# Nanobody variants against MtrB

The target was transcription attenuation protein MtrB from Paenibacillus.

Target sequence: MENQTDYIVIKAKDQGVQVFGLTRGQDTRFHHIEKLDKNEVLIAQFTDHTSAVKVRGKAVILTKHGEIHTDTD

Starting nanobody (numbered sequentially, not by an antibody scheme): QWQLVESGGGLVQAGGSLRLSCTASGFSVSSHAMGWYRQTAGNEREWVALISPIGGTFYADSVKGRFTISRDNAKNTVYLQMNSLKPEDTAVYYCTAFLSRGHGARHAYWGQGTPVTVSS

Folding the sequences together gives this model.
Amino acid sequence: MENQTDYIVIKAKDQGVQVFGLTRGQDTRFHHIEKLDKNEVLIAQFTDHTSAVKVRGKAVILTKHGEIHTDTD
Amino acid sequence: QWQLVESGGGLVQAGGSLRLSCTASGFSVSSHAMGWYRQTAGNEREWVALISPIGGTFYADSVKGRFTISRDNAKNTVYLQMNSLKPEDTAVYYCTAFLSRGHGARHAYWGQGTPVTVSS
Repeated sequence: MENQTDYIVIKAKDQGVQVFGLTRGQDTRFHHIEKLDKNEVLIAQFTDHTSAVKVRGKAVILTKHGEIHTDTD
Repeated sequence: QWQLVESGGGLVQAGGSLRLSCTASGFSVSSHAMGWYRQTAGNEREWVALISPIGGTFYADSVKGRFTISRDNAKNTVYLQMNSLKPEDTAVYYCTAFLSRGHGARHAYWGQGTPVTVSS
């Protein structure tokens, strides 16, 4: 609930960006979190239910430690 | 009813500073991610800054190092300190509260906006 490194910000660079949560456990599962329009911003928190996120589409992911650009990797 | 009221905008010379305020009623600013957007005529609102419920701050590239978002829980108020202002920062600035949907949150409530004009 309250881990300070659990928040990230996802900004869509283009339309059709999809954000999925990952539930870790016996089986790794993805859950569709949101579909973002171009330039839309989502803040996501890691929880017991969402232990990681996957981003499909062109986006920048802002963390406390830096940026990750999905369209350059 | 949730309300957000922005203030502090005005006319300032390039290189100057302004502090915007956003006072919330109906909810606590500490319970939600809070942020600022800005909008110029004929364009969509552009994200500027965000503060998480635990105090982490995030900024758009265009304002990093110049703008600082902060919060005063006792006054239920969020601030945007804008330094080294440029004419490109001219816009109406909107405060927003992010609402959770599933595993994330996106903007849901807007204030009326506070206009900022930066002259050269």

Nothing was measured at the bench; all structures and effects on binding were predicted by a model.

## CDR3 and CDR2 against the target's strands

The first candidate changed Arg106 to Gln in the binder's CDR3. The arginine had formed salt bridges with target Glu34 and Glu40 and rested against the latter. The model suggested that the substitution left affinity lower than in the starting design, which remained the reference, the best design so far. The variant could not be placed on the target with confidence. Glutamine is shorter and uncharged, so the loss of charge pairing was the likely cause.

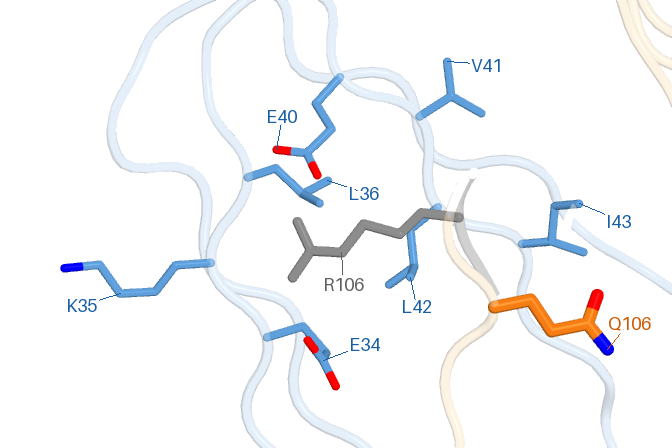
Arg106 to Gln near target Glu34, Glu40 and Leu42, with the old side chain in gray, the new one in orange and target residues in blue. Here and below, any dashes link polar atoms that lie close in one sampled model; the text follows the consensus of the predictions, so the two can differ.

The next candidate changed Ser52 to Gly in CDR2, where the serine had lain against target Tyr7. This variant was predicted to perform worse than the reference. No reliable binding geometry emerged. Removing the side chain may have both emptied the space beside the tyrosine and loosened the loop.

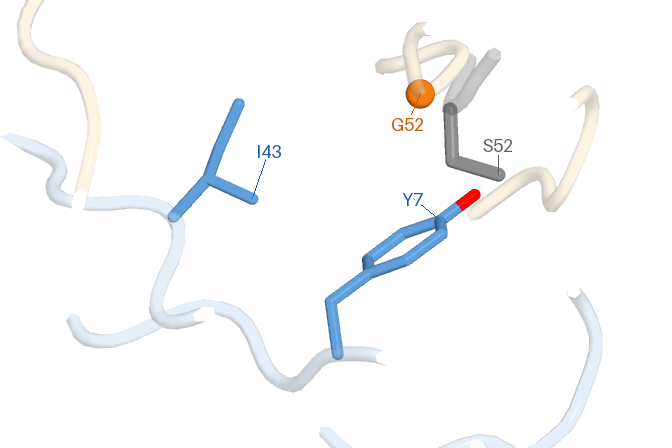
Ser52 to Gly beside target Tyr7 and Ile43.

Ala105 to Thr altered a CDR3 residue whose backbone was hydrogen-bonded to that of target Ile43. Per the model, it probably impaired recognition of the target. The bound arrangement was too uncertain to interpret, but threonine branches close to the main chain and may have crowded the backbone pairing.

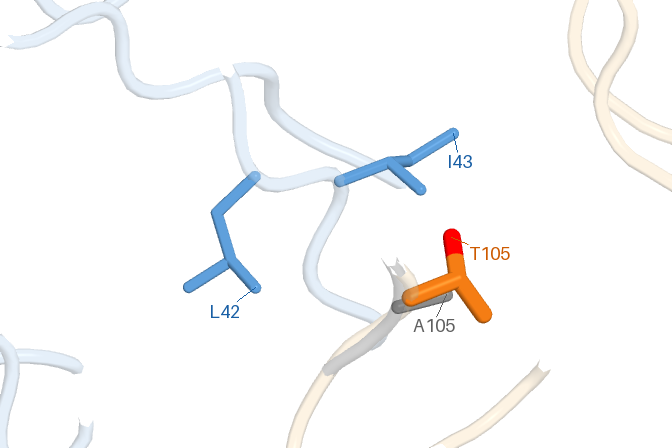
Ala105 to Thr beside target Leu42 and Ile43.

Ser52 to Val and Gly104 to Phe came together. The serine had touched target Tyr7, while the CDR3 glycine had only grazed target Leu42, Ile43 and Ala44. The model suggested that the pair left affinity higher than before, and both substitutions were carried forward in a new reference.

Val52 kept the tyrosine contact, and Phe104 spread over target Val19, Phe20, Gly21, His32, Glu34, Leu42 and Ala44. Binder His103 gained a backbone hydrogen bond with target Gln45, although packing loosened between binder Ala33 and target Ile43, and between binder Arg106 and target Glu40. Covering a largely nonpolar patch with a ring was a plausible source of the gain, but neither substitution was tried alone.

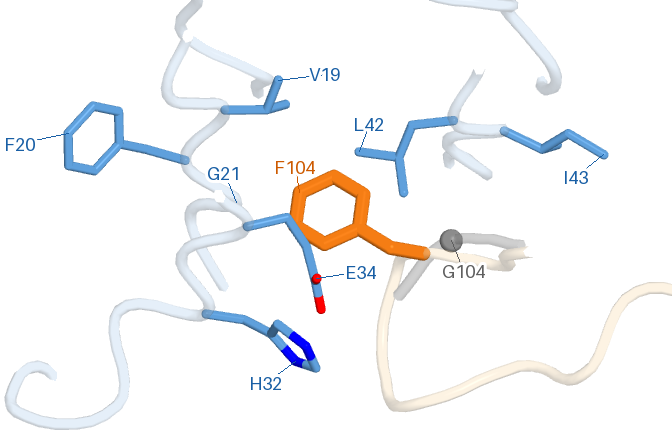
Gly104 to Phe among target Val19, Phe20, Gly21, His32, Glu34 and Leu42.

## The surface around target Tyr7, Val9 and Ile43

One candidate combined Phe58 to Trp in CDR2 with Gly102 to Ala in CDR3. The phenylalanine had covered target Val9, Leu62 and Thr63, and the glycine had brushed target His32. In the prediction, this variant performed worse than the reference.

Trp58 kept the old partners and reached target Tyr7, while Ala102 settled against target His32. Other contacts appeared too, but binder Pro53 left target Tyr7, and binder His103 lost its hydrogen bond and packing with target Thr50. The added bulk may have displaced both loops, though the cost could not be assigned to either substitution.

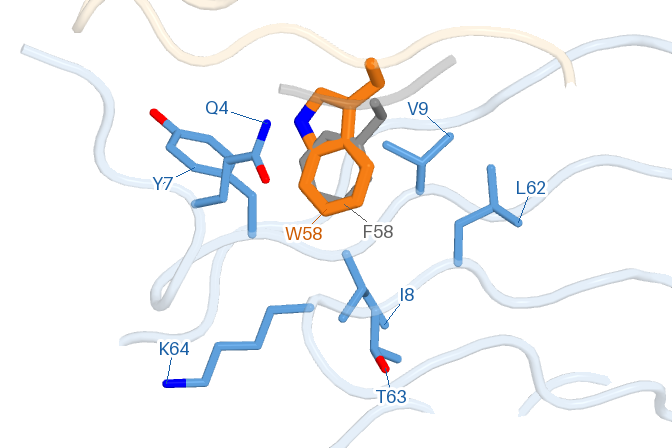
Phe58 to Trp near target Tyr7, Val9, Leu62 and Thr63.

Ala33 to Glu changed a CDR1 residue that only skimmed target Ile43. Per the model, it probably impaired recognition severely. Glu33 pressed against target Tyr7 and Ile43, and despite some new contacts elsewhere, binder Pro53 again lost the tyrosine. The likely problem was a carboxylate partly withdrawn from water with no positive partner to compensate.

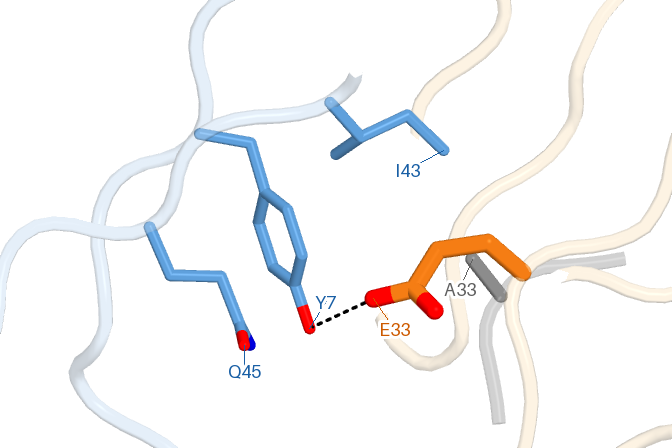
Ala33 to Glu near target Tyr7, Ile43 and Gln45.

Phe58 to Trp was next paired with Phe98 to Glu in CDR3. The former ring had contacted target Val9, Leu62 and Thr63, and the latter target Ile43. The model suggested that these substitutions left affinity far lower than before. Trp58 retained the same partners, whereas Glu98 made no lasting contact with the target. Losing the aromatic cover over target Ile43 was a reasonable explanation, although the tryptophan may have contributed.

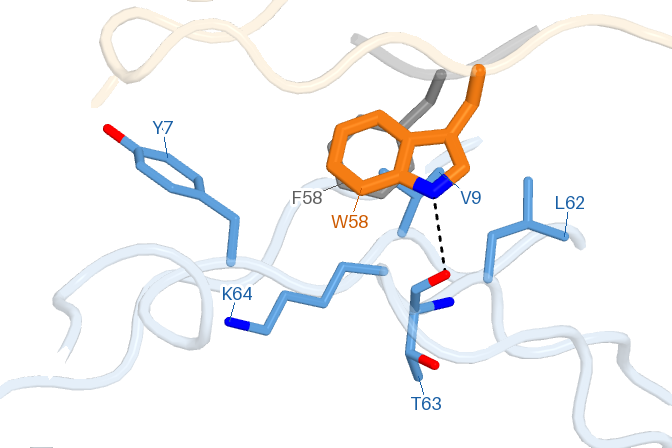
Phe58 to Trp with target Val9, Leu62, Thr63 and Lys64.

Gly55 to Gln added a side chain at a CDR2 position that had no persistent target contact. The variant was computed to perform worse than the reference. Gln55 reached target Tyr7 and the binder's framework picked up contacts, but binder Pro53 came away from that tyrosine. Glycine allows backbone angles that other residues resist, so its replacement may have reshaped the turn.

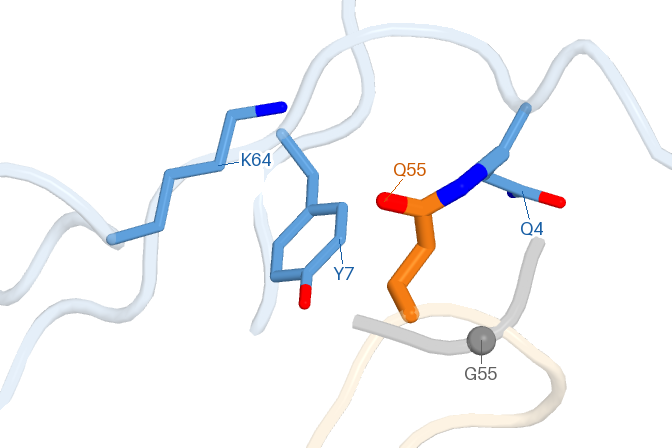
Gly55 to Gln near target Gln4, Tyr7 and Lys64.

Leu50 to Asp and Phe58 to Gln were made together in CDR2. The leucine had sat against target Val9 and Ile43, and the phenylalanine against target Val9, Leu62 and Thr63. Per the model, the pair probably impaired recognition to a large degree. There was no dependable complex to inspect. Charged and polar groups presumably made poor replacements for hydrophobic ones over this mostly nonpolar surface.

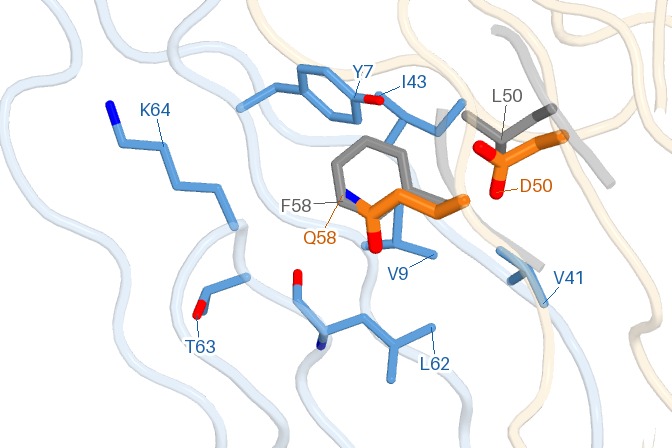
Leu50 to Asp and Phe58 to Gln near target Val9, Ile43, Leu62 and Thr63.

Ala33 to Leu and Phe98 to Tyr both concerned target Ile43, which the alanine had touched faintly and the phenylalanine more fully. The model suggested that affinity ended up lower than before. Leu33 contacted target Tyr7 and Ile43, and Tyr98 stayed on Ile43. Target Val9 lost binder Leu50 and met binder Trp47 instead. The larger side chains may have shifted an already snug fit, but their separate effects were unresolved.

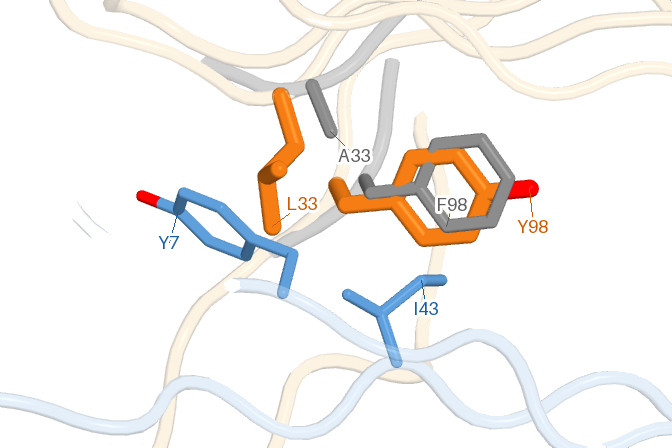
Ala33 to Leu and Phe98 to Tyr beside target Tyr7 and Ile43.

## The CDR3 backbone along target Ile43 and Gln45

Ala105 to Ser revisited the binder residue paired through its backbone with target Ile43. The variant was predicted to perform on par with the reference and was not carried forward. Ser105 preserved the hydrogen bond and added packing against the isoleucine. Together with the threonine result, obtained in an earlier background, this suggested room for a small side chain without a branch.

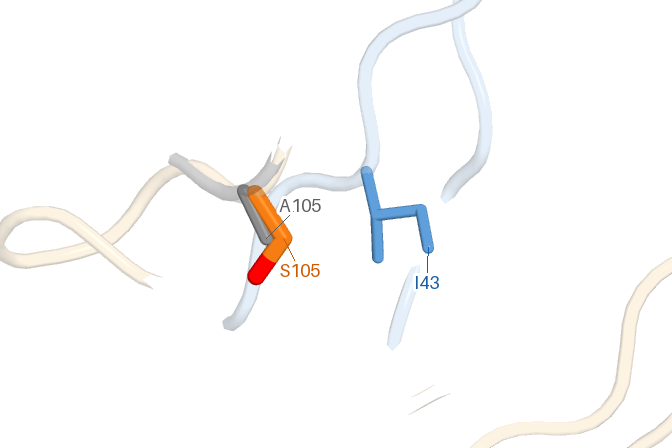
Ala105 to Ser beside target Ile43.

His103 to Tyr replaced a CDR3 residue that had touched target Gly21, Thr23, His32 and Thr50, with a hydrogen bond to Thr50 and a backbone pairing with Gln45. Per the model, the substitution probably left recognition intact, and the reference stayed as it was. Tyr103 kept the backbone pairing and most of the packing, exchanging target Gly21 for His49, but lacked the hydrogen bond to target Thr50. These gains and losses may have roughly cancelled.

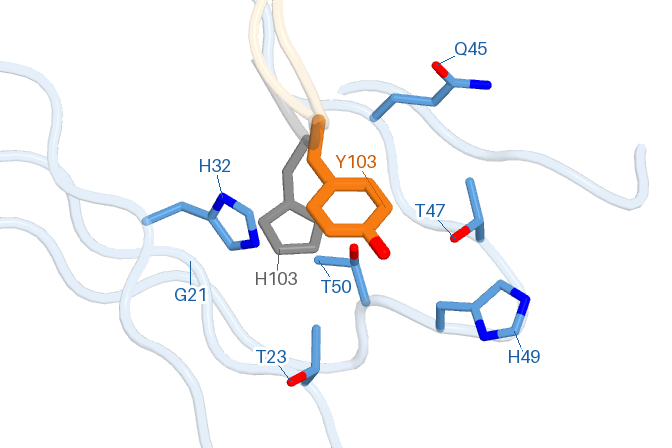
His103 to Tyr among target Thr23, His32, Gln45, His49 and Thr50.

His103 to Ser replaced the same histidine, with its ring contacts and its bonds to target Gln45 and Thr50. The model suggested that this left affinity higher than before, and the candidate became the reference. Ser103 gave up target Gly21, Thr23 and His32, yet kept the backbone pairing and both the packing and the hydrogen bond with target Thr50. It also added a hydrogen bond to the backbone of target Gln45. A short, well-placed hydroxyl appeared to be worth more here than a ring's broad surface.

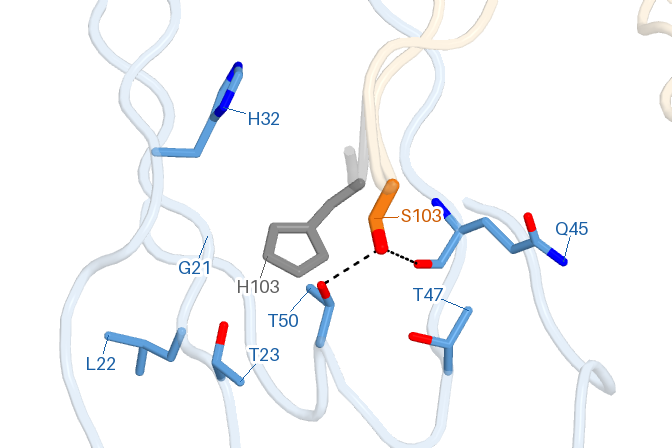
His103 to Ser near target His32, Gln45 and Thr50.

## CDR2 and the binder's aromatic contacts

Phe58 to Ile was combined with Leu99 to Asp. The ring had lain across target Val9, Leu62 and Thr63, while the CDR3 leucine had no regular partner on the target. The variant was predicted to perform far worse than the reference. Ile58 held only target Val9, and Asp99 remained out of contact. Although contacts formed elsewhere, binder Pro53 and Ile54 both lost target Tyr7. Reduced coverage by CDR2 probably mattered, and the new charge may have disturbed CDR3 indirectly.

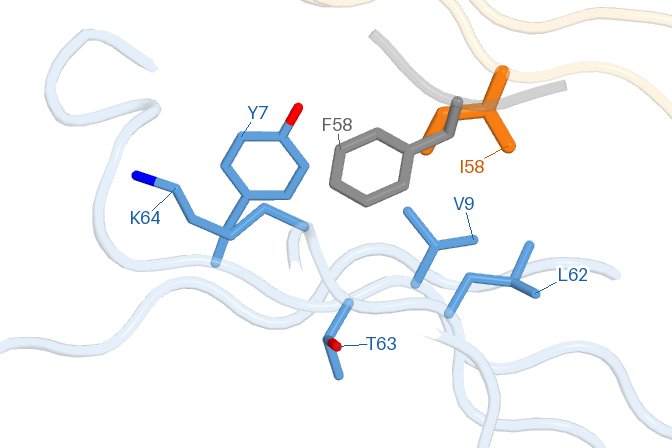
Phe58 to Ile near target Val9, Leu62 and Thr63.

Another candidate joined Phe58 to Ile with Pro53 to Val, replacing that same ring and the CDR2 proline that had leaned on target Tyr7. Per the model, the pair probably impaired recognition. Val53 had no stable target contact, and Ile58 touched target Tyr7 and Val9 but not Leu62 or Thr63. Isoleucine seemed unable to span the ring's footprint, though losing the proline's contact and rigidity could also have explained the result.

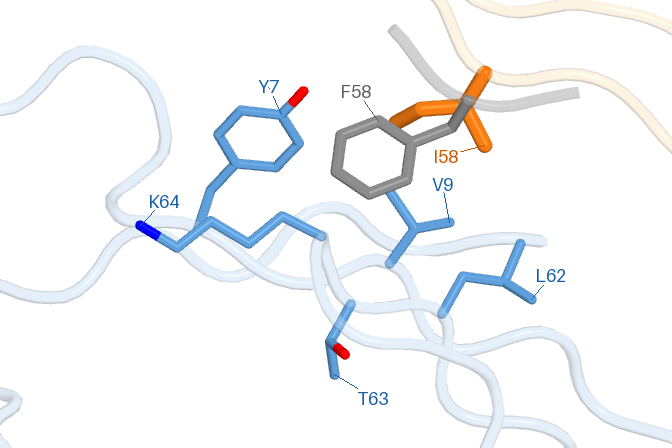
Phe58 to Ile with target Tyr7, Val9, Leu62 and Thr63.

Phe58 to Met came with Phe104 to Tyr. Phe58 had contacted target Val9, Leu62 and Thr63, and Phe104 target Val19, Gly21, His32, Glu34, Leu42 and Ala44. The model suggested that the substitutions left affinity far lower than before.

Met58 kept its predecessor's partners and added target Tyr7. Tyr104 hydrogen-bonded to target His32 but lost Gly21. Binder Pro53 and Ile54 left target Tyr7, and binder Ser103 lost its added bond to the target Gln45 backbone. The hydroxyl may have nudged CDR3 out of place, or the flexible methionine may have unsettled CDR2; the pairing did not distinguish these possibilities.

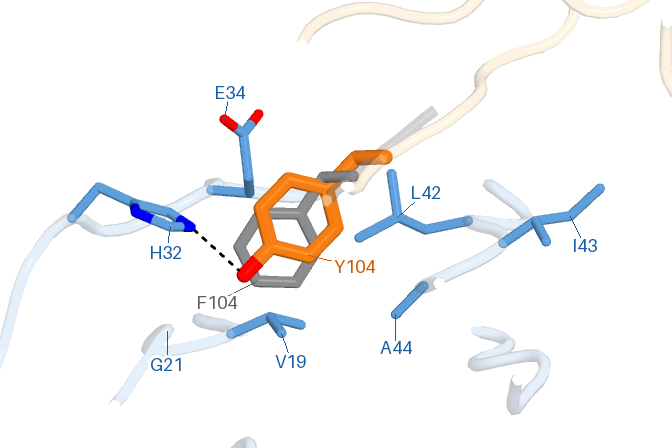
Phe104 to Tyr among target Val19, Gly21, His32, Glu34, Leu42 and Ala44.

Ile54 to Asn changed a CDR2 residue that had rested on target Tyr7. The variant was predicted to perform better than the reference and replaced it. Asn54 still touched the tyrosine, and binder Val52 now also reached target Ile43. Asparagine may have suited the turn and let the loop settle closer, although so small a change in contacts explained the gain only partly.

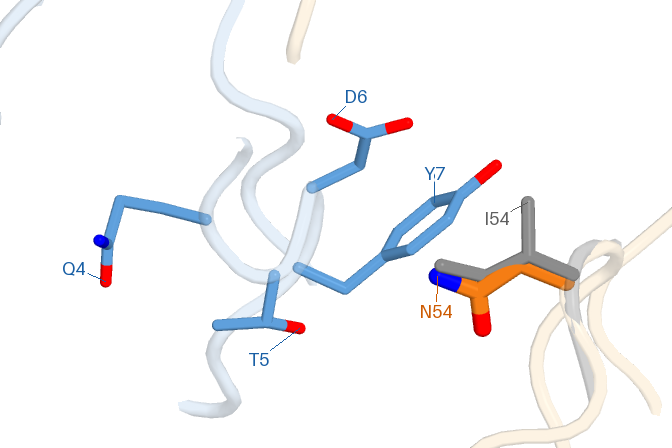
Ile54 to Asn near target Gln4, Thr5, Asp6 and Tyr7.

## The whole interface

The best design overall carried Ser52 to Val, Ile54 to Asn, His103 to Ser and Gly104 to Phe. It ranked far above the starting design in the predictions, and its interface was modelled with moderate confidence.

Final sequence: QWQLVESGGGLVQAGGSLRLSCTASGFSVSSHAMGWYRQTAGNEREWVALIVPNGGTFYADSVKGRFTISRDNAKNTVYLQMNSLKPEDTAVYYCTAFLSRGSFARHAYWGQGTPVTVSS

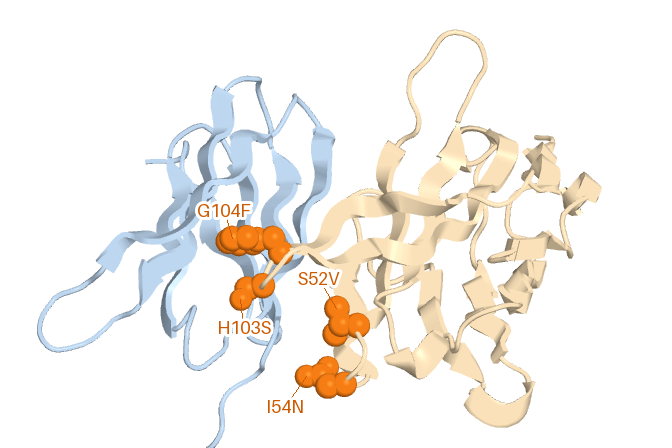
The final complex, with the target in pale blue, the binder in pale orange and side chains that differ from the start as orange spheres.

The predictions favored a hydrophobic face over the target's strands. Binder Trp47 covered target Val41 and Leu62, binder Leu50 covered Val9 and Ile43, binder Phe58 spanned Val9, Leu62 and Thr63, and binder Phe98 lay on Ile43. Beside them, binder Val52, Pro53 and Asn54 gathered around target Tyr7, with glycine preferred to glutamine at binder position 55. Every candidate that replaced Phe58 ranked lower, although each also carried another substitution.

In CDR3, the predictions favored a small hydrogen-bonding residue at 103 for target Gln45 and Thr50, a small unbranched residue at 105 for backbone pairing with target Ile43, and a positive charge at 106 for target Glu34 and Glu40. The best designs had phenylalanine at 104, though its effect was never isolated. Binder Lys64 formed a salt bridge with target Glu67, while binder Asp61 put a like charge near that glutamate; neither position was varied.

The model disfavored candidates that put acidic residues on the hydrophobic face, enlarged binder Ala33, removed the side chain at 52 or neutralized Arg106. Extra contacts alone were a poor guide, since candidates that gained them while pulling binder Pro53 off target Tyr7 were consistently predicted to bind less well.